# Editing a minibinder against a DUF3168 domain-containing protein

Target, from a Caulobacteraceae bacterium: MLISPERHVYQKLVSTPGVARIVGFQVYPIAVPKTGASLPFIVYKRSNIMRDVALGGPLYVPMVNLQLASWALSYDAVRELADEVRLALDGHTGTLAGATIQDMRLMSETDDFLDPTVAGAQLPPAYEVRQLFQIRWNESTS

Starting binder, 72 residues: SKEELIDRYVDLLVKARKFLRESKKKGRDKEEVKEELKEIVEDFLDSFDPDEEMNEFFREVFDDLFDDIFNN

Predicted starting complex, target first:
């Protein structure tokens, strides 16, 4: 597995007490697993990546948009979780899981209520807060 | 239990962060603090006897936590 901002963000979330006490280790890529998951949890996915080029070539500091979806059975619970995620990630910089994040900013939040699962998974409809983070990170650092 | 593991892990995270921040403020030797943290983490791992994948995960979390606090 290569170094990625997703692995950095995963490590940040599960090592932040305010987040971990709510979701434990239930921070999932792309979709909630079909079995073994219980509300509340977080799902993340990369919505796009933008790579800048300078006169000397690629900058190797791409901009990634990462969506985090917090899920819980009540609106108050999902807002609490989303606020803890915001406190952990908005304005965060540093190096975790070998990945250095230079800038991380919360760009938007959207509340919803819907079914968190695809066919075959057995979870009830729940509240969701989607948070879009813009991340600038070092792709080539050691 | 799963709930008990998460509770103890979160407690360890809080205590480890406090320990590391205080140790840095006091100017303690970096290698001594790192070894003390490793002993605390290993005691936690021994008490729950998790599988090797979980052992590696927990060690990585606390190694990164040490670097974050002492190298920043």
């Amino acid at each position: 597995m290569l170094i990625s901002p997703e692995r950095h963000v995963y490590q940040k979330l599960v090592s932040t007490p305010g987040v971990a006490r709510i979701v434990g280790f239930q921070v999932y890529p792309i979709a909630v697993p079909k079995t073994g998951a219980s509300l509340p949890f977080i799902v993340y996915k990369r919505s796009n990546i933008m790579r800048d080029v300078a006169l000397g070539g690629p900058l190797y500091v791409p901009m990634v948009n990462l969506q985090l979806a917090s899920w819980a059975l009540s609106y108050d619970a999902v807002r609490e979780l989303a606020d803890e995620v915001r406190l952990a990630l908005d304005g965060h910089t540093g190096t975790l899981a070998g990945a250095t994040i230079q800038d991380m900013r919360l760009m938007s939040e959207t509340d919803d209520f819907l079914d968190p699962t695809v066919a075959g998974a057995q979870l009830p409809p729940a509240y969701e807060v989607r948070q879009l983070f813009q991340i600038r990170w070092n792709e080539s650092t050691s | 239990s799963k709930e008990e593991l998460i509770d103890r892990y979160v407690d360890l995270l809080v205590k480890a962060r406090k320990f590391l921040r205080e140790s840095k403020k006091k100017g303690r030797d970096k290698e001594e603090v790192k070894e003390e943290l490793k002993e605390i983490v290993e005691d936690f791992l021994d008490s729950f006897d998790p599988d090797e994948e979980m052992n590696e995960f927990f060690r990585e979390v606390f190694d990164d936590l040490f670097d974050d606090i002492f190298n920043n």

The site on the target comprised a helical surface running from Tyr10 to Arg21, a loop bearing Gly24 and Phe25, and a neighbouring strand around Leu96. From the binder's first helix, Ile6, Tyr9, Val10, Leu13, Val14 and Arg17 lay along the target's Val14–Phe25 stretch. From its third helix, Phe57 and Phe58 met target Phe25, while Glu60 and Asp64 reached target Gln11.

All structures and effects described here were computed, not measured. Each candidate was compared with the parent sequence, meaning the best design up to that point.

## Asp64Gly

Asp64Gly made the binder a better predicted partner for the target than the parent sequence, and was kept. Asp64 had hydrogen-bonded to target Gln11 and the backbone of Ala97, and rested on Leu96. Glycine only grazed Leu96, but binder Asp68 gained a salt bridge to target Lys12. Removing the side chain may have let the helix settle into that pairing.

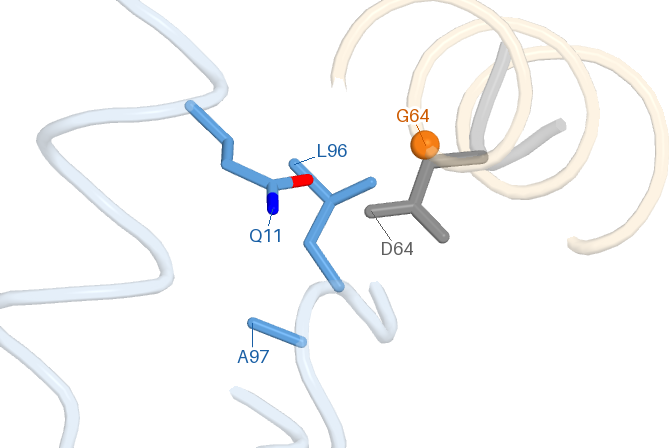
Asp64Gly near target Gln11, Leu96 and Ala97, with the old side chain gray, the new one orange and target residues blue. Dashes in these pictures mark polar contacts in a single prediction; the text counts only contacts that most of the models share.

## Lys26Ala/Glu60Lys/Asp67Glu/Asp68Glu

For Lys26Ala/Glu60Lys/Asp67Glu/Asp68Glu, predicted binding was higher, and the candidate became the parent. Glu68 preserved the salt bridge to target Lys12. Lys60 gave up a salt bridge to target Arg7 and bonded to Gln11 through its backbone. Position 67 lost its faint contact with target Thr95 and Leu96, and position 26 had no steady contact either way. These contacts did not explain the gain.

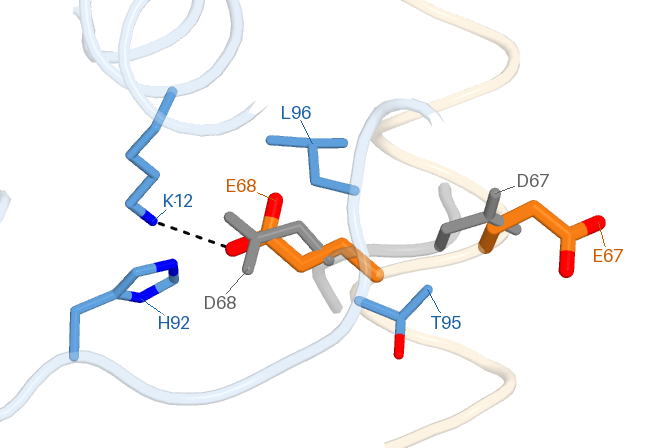
Asp68Glu and Asp67Glu with target Lys12, His92, Thr95 and Leu96.

## Arg17His

The computed verdict on Arg17His was reduced binding, so arginine stayed. Histidine retained the hydrogen bond to the backbone of target Ser15 and the packing on Pro17, and it removed a like-charge approach to target Lys12. However, binder Val10 lost contact with Pro17, suggesting that the shorter, stiffer side chain seated the helix less well.

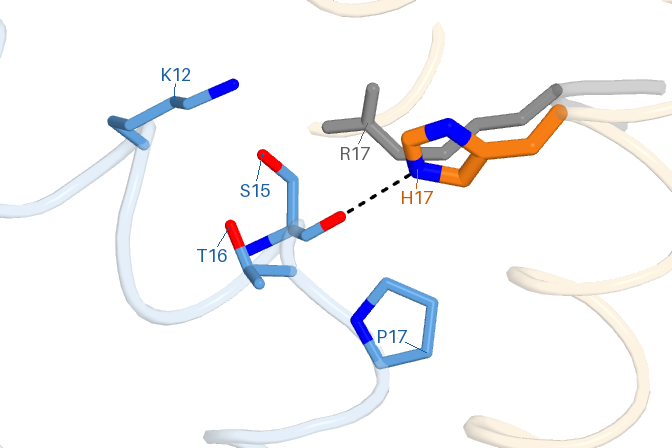
Arg17His beside target Lys12, Ser15, Thr16 and Pro17.

## Leu13Val/Phe57His/Asn72Trp

In the Leu13Val/Phe57His/Asn72Trp candidate, the binder's modelled hold was far weaker, and no reliable bound arrangement emerged. Leu13 had covered target Ser15 and Pro17, Phe57 had nestled against target Tyr10, Val14 and Phe25, and Asn72 had only skimmed the strand. A polar histidine in that hydrophobic patch was a plausible cause, though it was not tested alone.

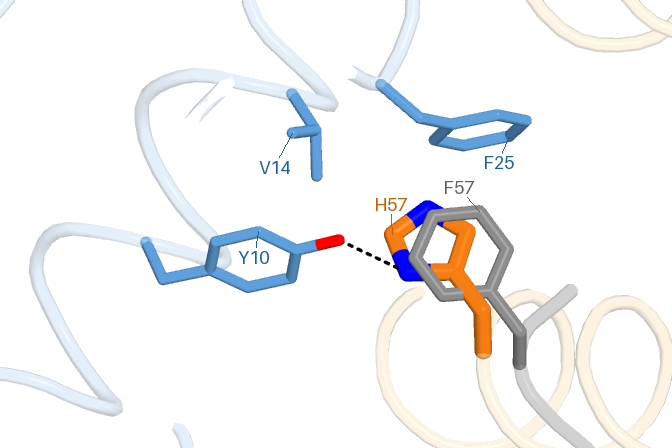
Phe57His with target Tyr10, Val14 and Phe25.

## Tyr9Val

The predicted consequence of Tyr9Val was weakened binding, and the parent stood. Valine still touched target Phe25 but could not replace tyrosine's hydrogen bond to the backbone of target Val14. Binder Leu13 also slipped off target Pro17. In this background, those losses apparently outweighed a new backbone hydrogen bond from binder Val61 to target Gln11.

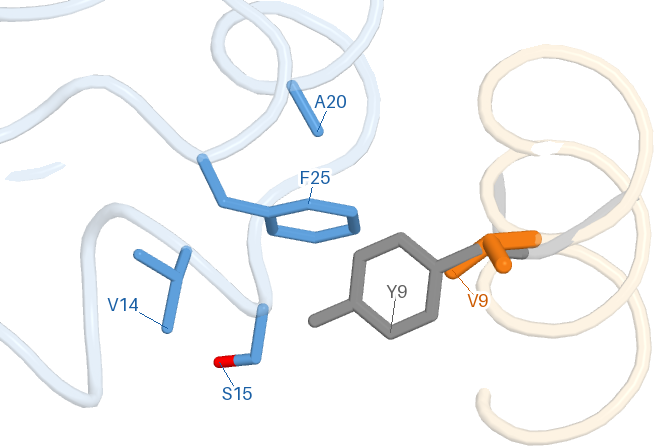
Tyr9Val among target Val14, Ser15, Ala20 and Phe25.

## Ile6Gln/Leu13Thr/Arg17Phe/Gly64Asn

Set against the parent sequence, Ile6Gln/Leu13Thr/Arg17Phe/Gly64Asn was predicted to bind far worse, and could not be placed with confidence. Polar side chains replaced Ile6, which had lain on target Gly24 and Phe25, and Leu13. Phenylalanine could not offer arginine's hydrogen bonding, and asparagine restored bulk near target Leu96. Any of these could have contributed.

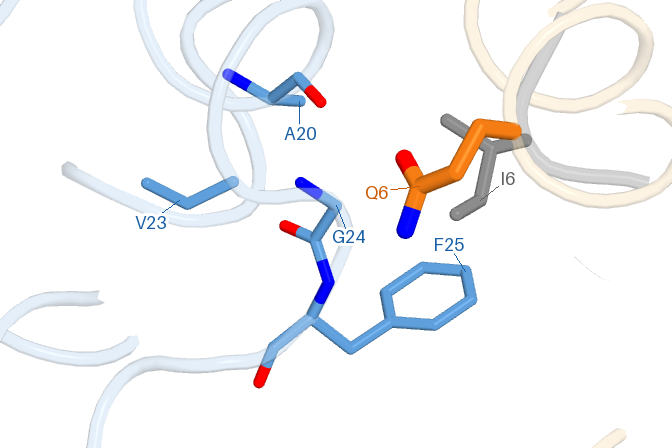
Ile6Gln, laid onto the parent's pose, with target Ala20, Val23, Gly24 and Phe25.

## Lys2Glu/Lys60Glu/Leu65Val

Lys2Glu/Lys60Glu/Leu65Val was expected to make the binder superior to the parent sequence, and was carried forward. Returning position 60 to glutamate traded a backbone hydrogen bond to target Gln11 for the salt bridge to Arg7. Val65 brushed target Ser15, while position 2 remained without steady contact. The charge pair may have helped, but lysine at 60 had also been part of an improvement.

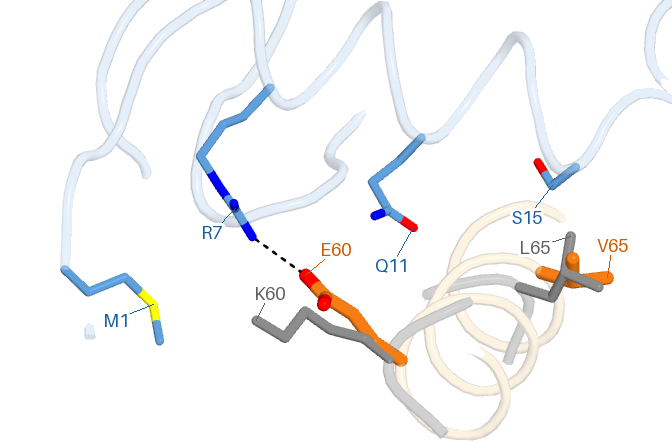
Lys60Glu and Leu65Val with target Met1, Arg7, Gln11 and Ser15.

## Arg17His

For Arg17His on this newer parent, computed binding was much lower, and the edit was dropped. Arg17 now hydrogen-bonded to both the backbone and the side chain of target Ser15. Histidine kept only the backbone bond and the packing on Pro17. That additional loss may explain the steeper penalty, which came even though binder Ile6 gained contact with target Phe25.

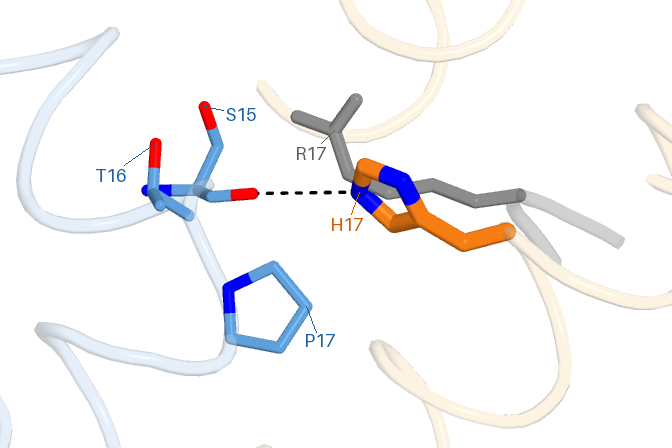
Arg17His against target Ser15, Thr16 and Pro17.

## Ile6His

The verdict on Ile6His was reduced predicted binding, leaving the parent in place. Isoleucine had rested on target Gly24, and histidine reached Arg21 as well. Touching more of the target did not help, perhaps because an aliphatic side chain fitted this loop better than a polar ring.

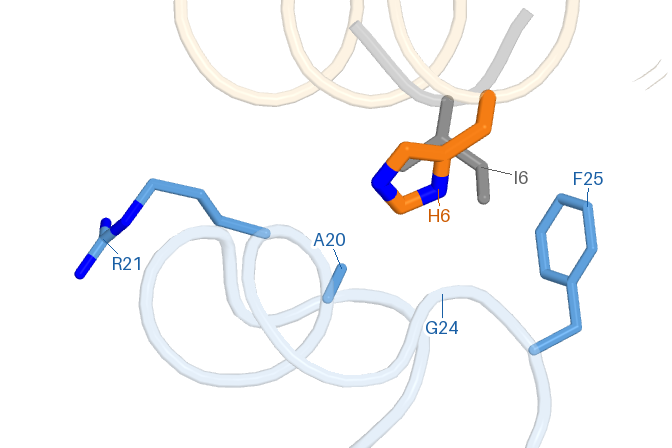
Ile6His near target Ala20, Arg21, Gly24 and Phe25.

## Tyr9Val/Val14Ile/Phe58Leu

In the Tyr9Val/Val14Ile/Phe58Leu candidate, the binder's predicted hold was stronger, and all three edits were adopted. Val9 and Leu58 stayed on target Phe25, binder Ile6 joined them, and Ile14 stayed on target Pro17. The tyrosine hydrogen bond was lost, as were binder Leu13's contact with Pro17 and Glu60's salt bridge.

Tyr9Val alone had been unfavorable on an earlier parent, so its effect seemed to depend on context. Shrinking two aromatics together may have allowed a closer fit around target Phe25.

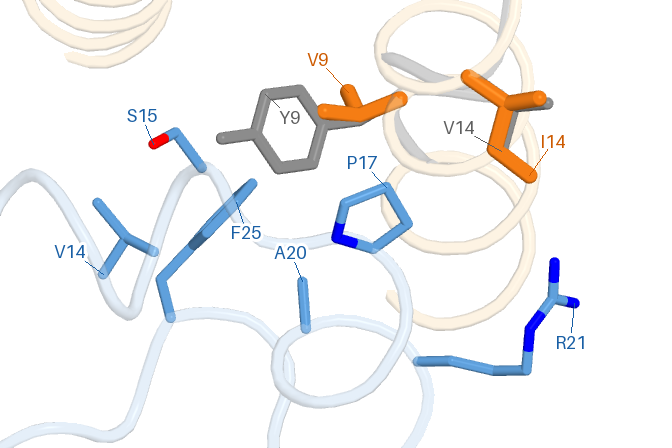
Tyr9Val and Val14Ile with target Val14, Ser15, Pro17, Ala20, Arg21 and Phe25.

## Ile6His/Val10Gln/Glu67His/Asn72Tyr

The modelled consequence of Ile6His/Val10Gln/Glu67His/Asn72Tyr was greatly weakened binding, with no dependable docking position. Ile6His had already been costly alone. Glutamine added polarity where Val10 had fitted against target Pro17, Ala20 and Arg21. Asn72 had hydrogen-bonded to the backbone of target Thr95, whereas Glu67 had been peripheral. The damage could not be apportioned.

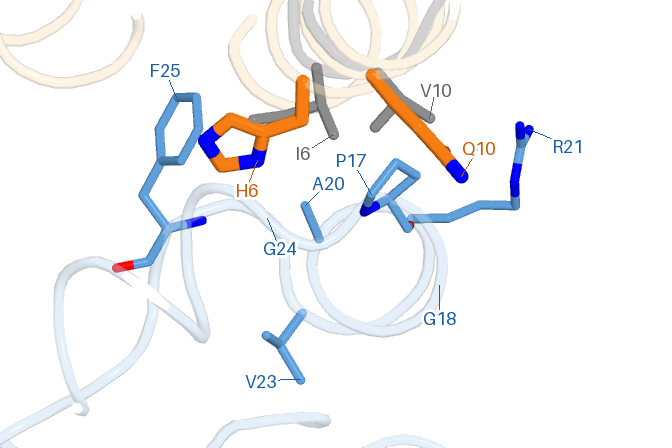
Val10Gln and Ile6His, laid onto the parent's pose, with target Pro17, Gly18, Ala20, Arg21, Val23, Gly24 and Phe25.

## Ile6Glu/Leu13Thr/Gly64Leu

Compared with the parent sequence, Ile6Glu/Leu13Thr/Gly64Leu was far inferior in predicted binding, and its placement was uncertain. Glutamate put a charge where isoleucine had met target Gly24 and Phe25, and threonine shortened the side chain over target Ser15. Leucine at 64 might also have crowded target Leu96.

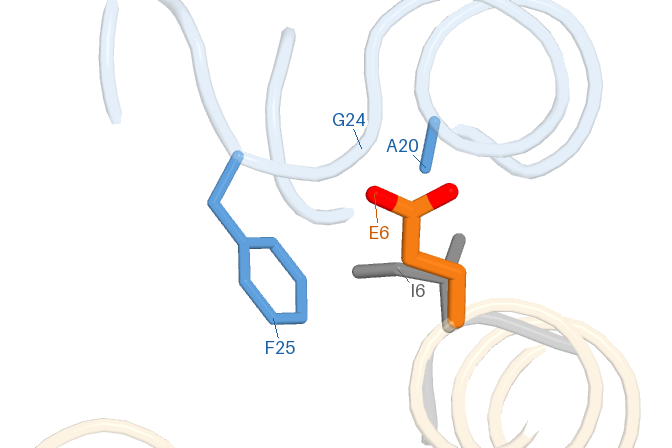
Ile6Glu, laid onto the parent's pose, with target Ala20, Gly24 and Phe25.

## Val9Ile/Val10Met/Glu60Gly/Glu68Asn

Val9Ile/Val10Met/Glu60Gly/Glu68Asn left the binder far below the parent sequence in expected binding, without a trustworthy complex. Both valines grew, possibly overfilling the space against target Phe25 and Ala20. Asparagine lacked the charge for Glu68's salt bridge to target Lys12. Glu60 had hardly touched target Gln11, but glycine there could have loosened the helix.

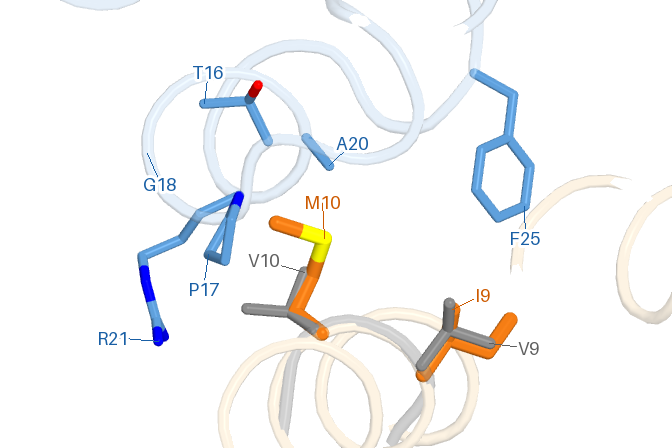
Val10Met and Val9Ile, laid onto the parent's pose, with target Thr16, Pro17, Gly18, Ala20, Arg21 and Phe25.

## Arg17Glu/Met54Leu/Glu60Asp

For Arg17Glu/Met54Leu/Glu60Asp, predicted binding was much lower. Glutamate might have seemed a natural partner for target Lys12, yet it made no steady contact, forfeiting arginine's hold on Ser15 and Pro17. Leu54 only grazed target Phe25, where methionine had packed, and position 60 remained marginal. The loss at 17 agreed with the histidine results, though it was not isolated here.

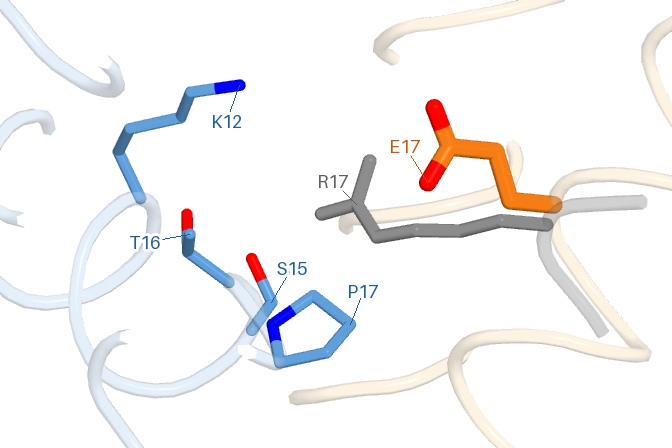
Arg17Glu with target Lys12, Ser15, Thr16 and Pro17.

## Leu13Gln/Arg17Tyr/Phe57Val/Val61Tyr

The computed verdict on Leu13Gln/Arg17Tyr/Phe57Val/Val61Tyr was sharply reduced binding, with no well-defined binding mode. Leu13, Arg17 and Val61 had all contacted target Ser15, and two bulky tyrosines may not have fitted there. Valine was probably too small to span target Tyr10, Val14 and Phe25 as Phe57 had.

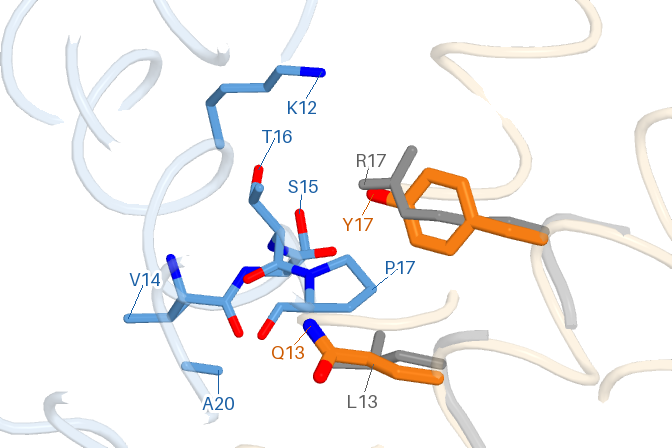
Arg17Tyr and Leu13Gln, laid onto the parent's pose, with target Lys12, Val14, Ser15, Thr16, Pro17 and Ala20.

## Val10Gly/Leu13Phe/Phe57Arg

In the Val10Gly/Leu13Phe/Phe57Arg candidate, the predicted hold was far weaker, and the binder found no convincing position. Glycine removed the side chain that had met target Pro17, Ala20 and Arg21, phenylalanine added bulk over target Ser15, and arginine brought charge to the hydrophobic patch. Each was a plausible liability.

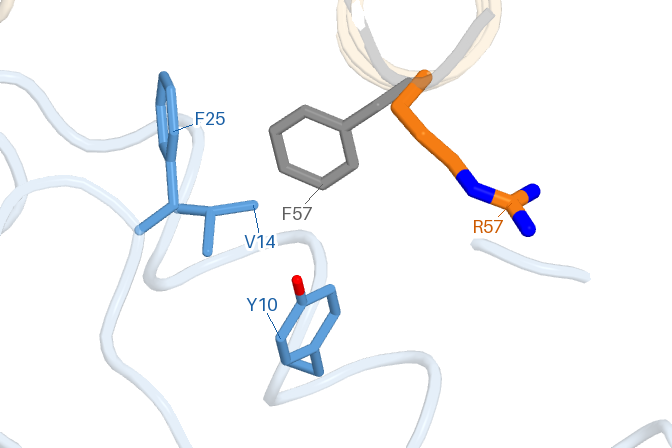
Phe57Arg, laid onto the parent's pose, with target Tyr10, Val14 and Phe25.

## The resulting design

The best design was the Tyr9Val/Val14Ile/Phe58Leu candidate: SEEELIDRVVDLLIKARKFLRESKKAGRDKEEVKEELKEIVEDFLDSFDPDEEMNEFLREVFDGVFEEIFNN

Relative to the start, it carried Lys2Glu/Tyr9Val/Val14Ile/Lys26Ala/Phe58Leu/Asp64Gly/Leu65Val/Asp67Glu/Asp68Glu. It was predicted to bind far better, through a confidently modelled interface.

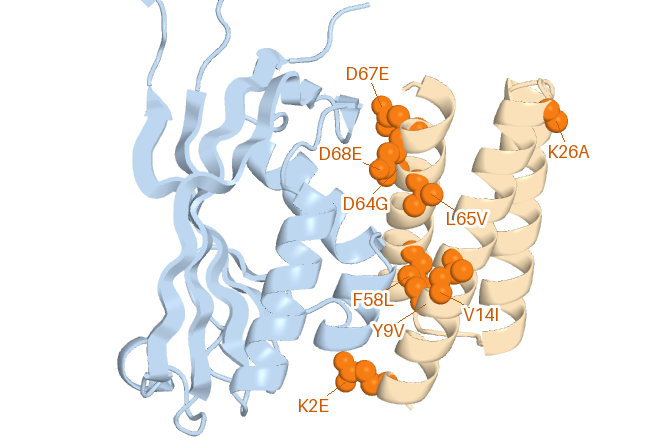
The final complex, with the target pale blue, the binder pale orange and side chains that differ from the start as orange spheres.

## What this target wants

The predictions favored a hydrophobic cluster around target Phe25, built from binder Ile6, Val9, Met54, Phe57 and Leu58, with the Phe57 ring also reaching target Tyr10 and Val14. They favored aliphatic side chains along the adjoining surface too: binder Val10 and Ile14 on target Pro17, and Leu13 and Val61 on target Ser15.

Among polar contacts, binder Arg17 on target Ser15 had the clearest support, despite the nearby positive charge of Lys12. Glycine was preferred to aspartate at binder position 64, and every improved design paired an acid at 68 with target Lys12. Binder Asn72 added a hydrogen bond to the target's strand, while the salt bridge from 60 appeared dispensable.

The predictions argued against histidine at binder positions 6 and 17, and against Tyr9Val alone in the background tested. Polar or charged residues at 6, 10, 13 and 57, and added bulk at 10, 13, 61 and 64, also looked best avoided, although most of that evidence came from combined edits.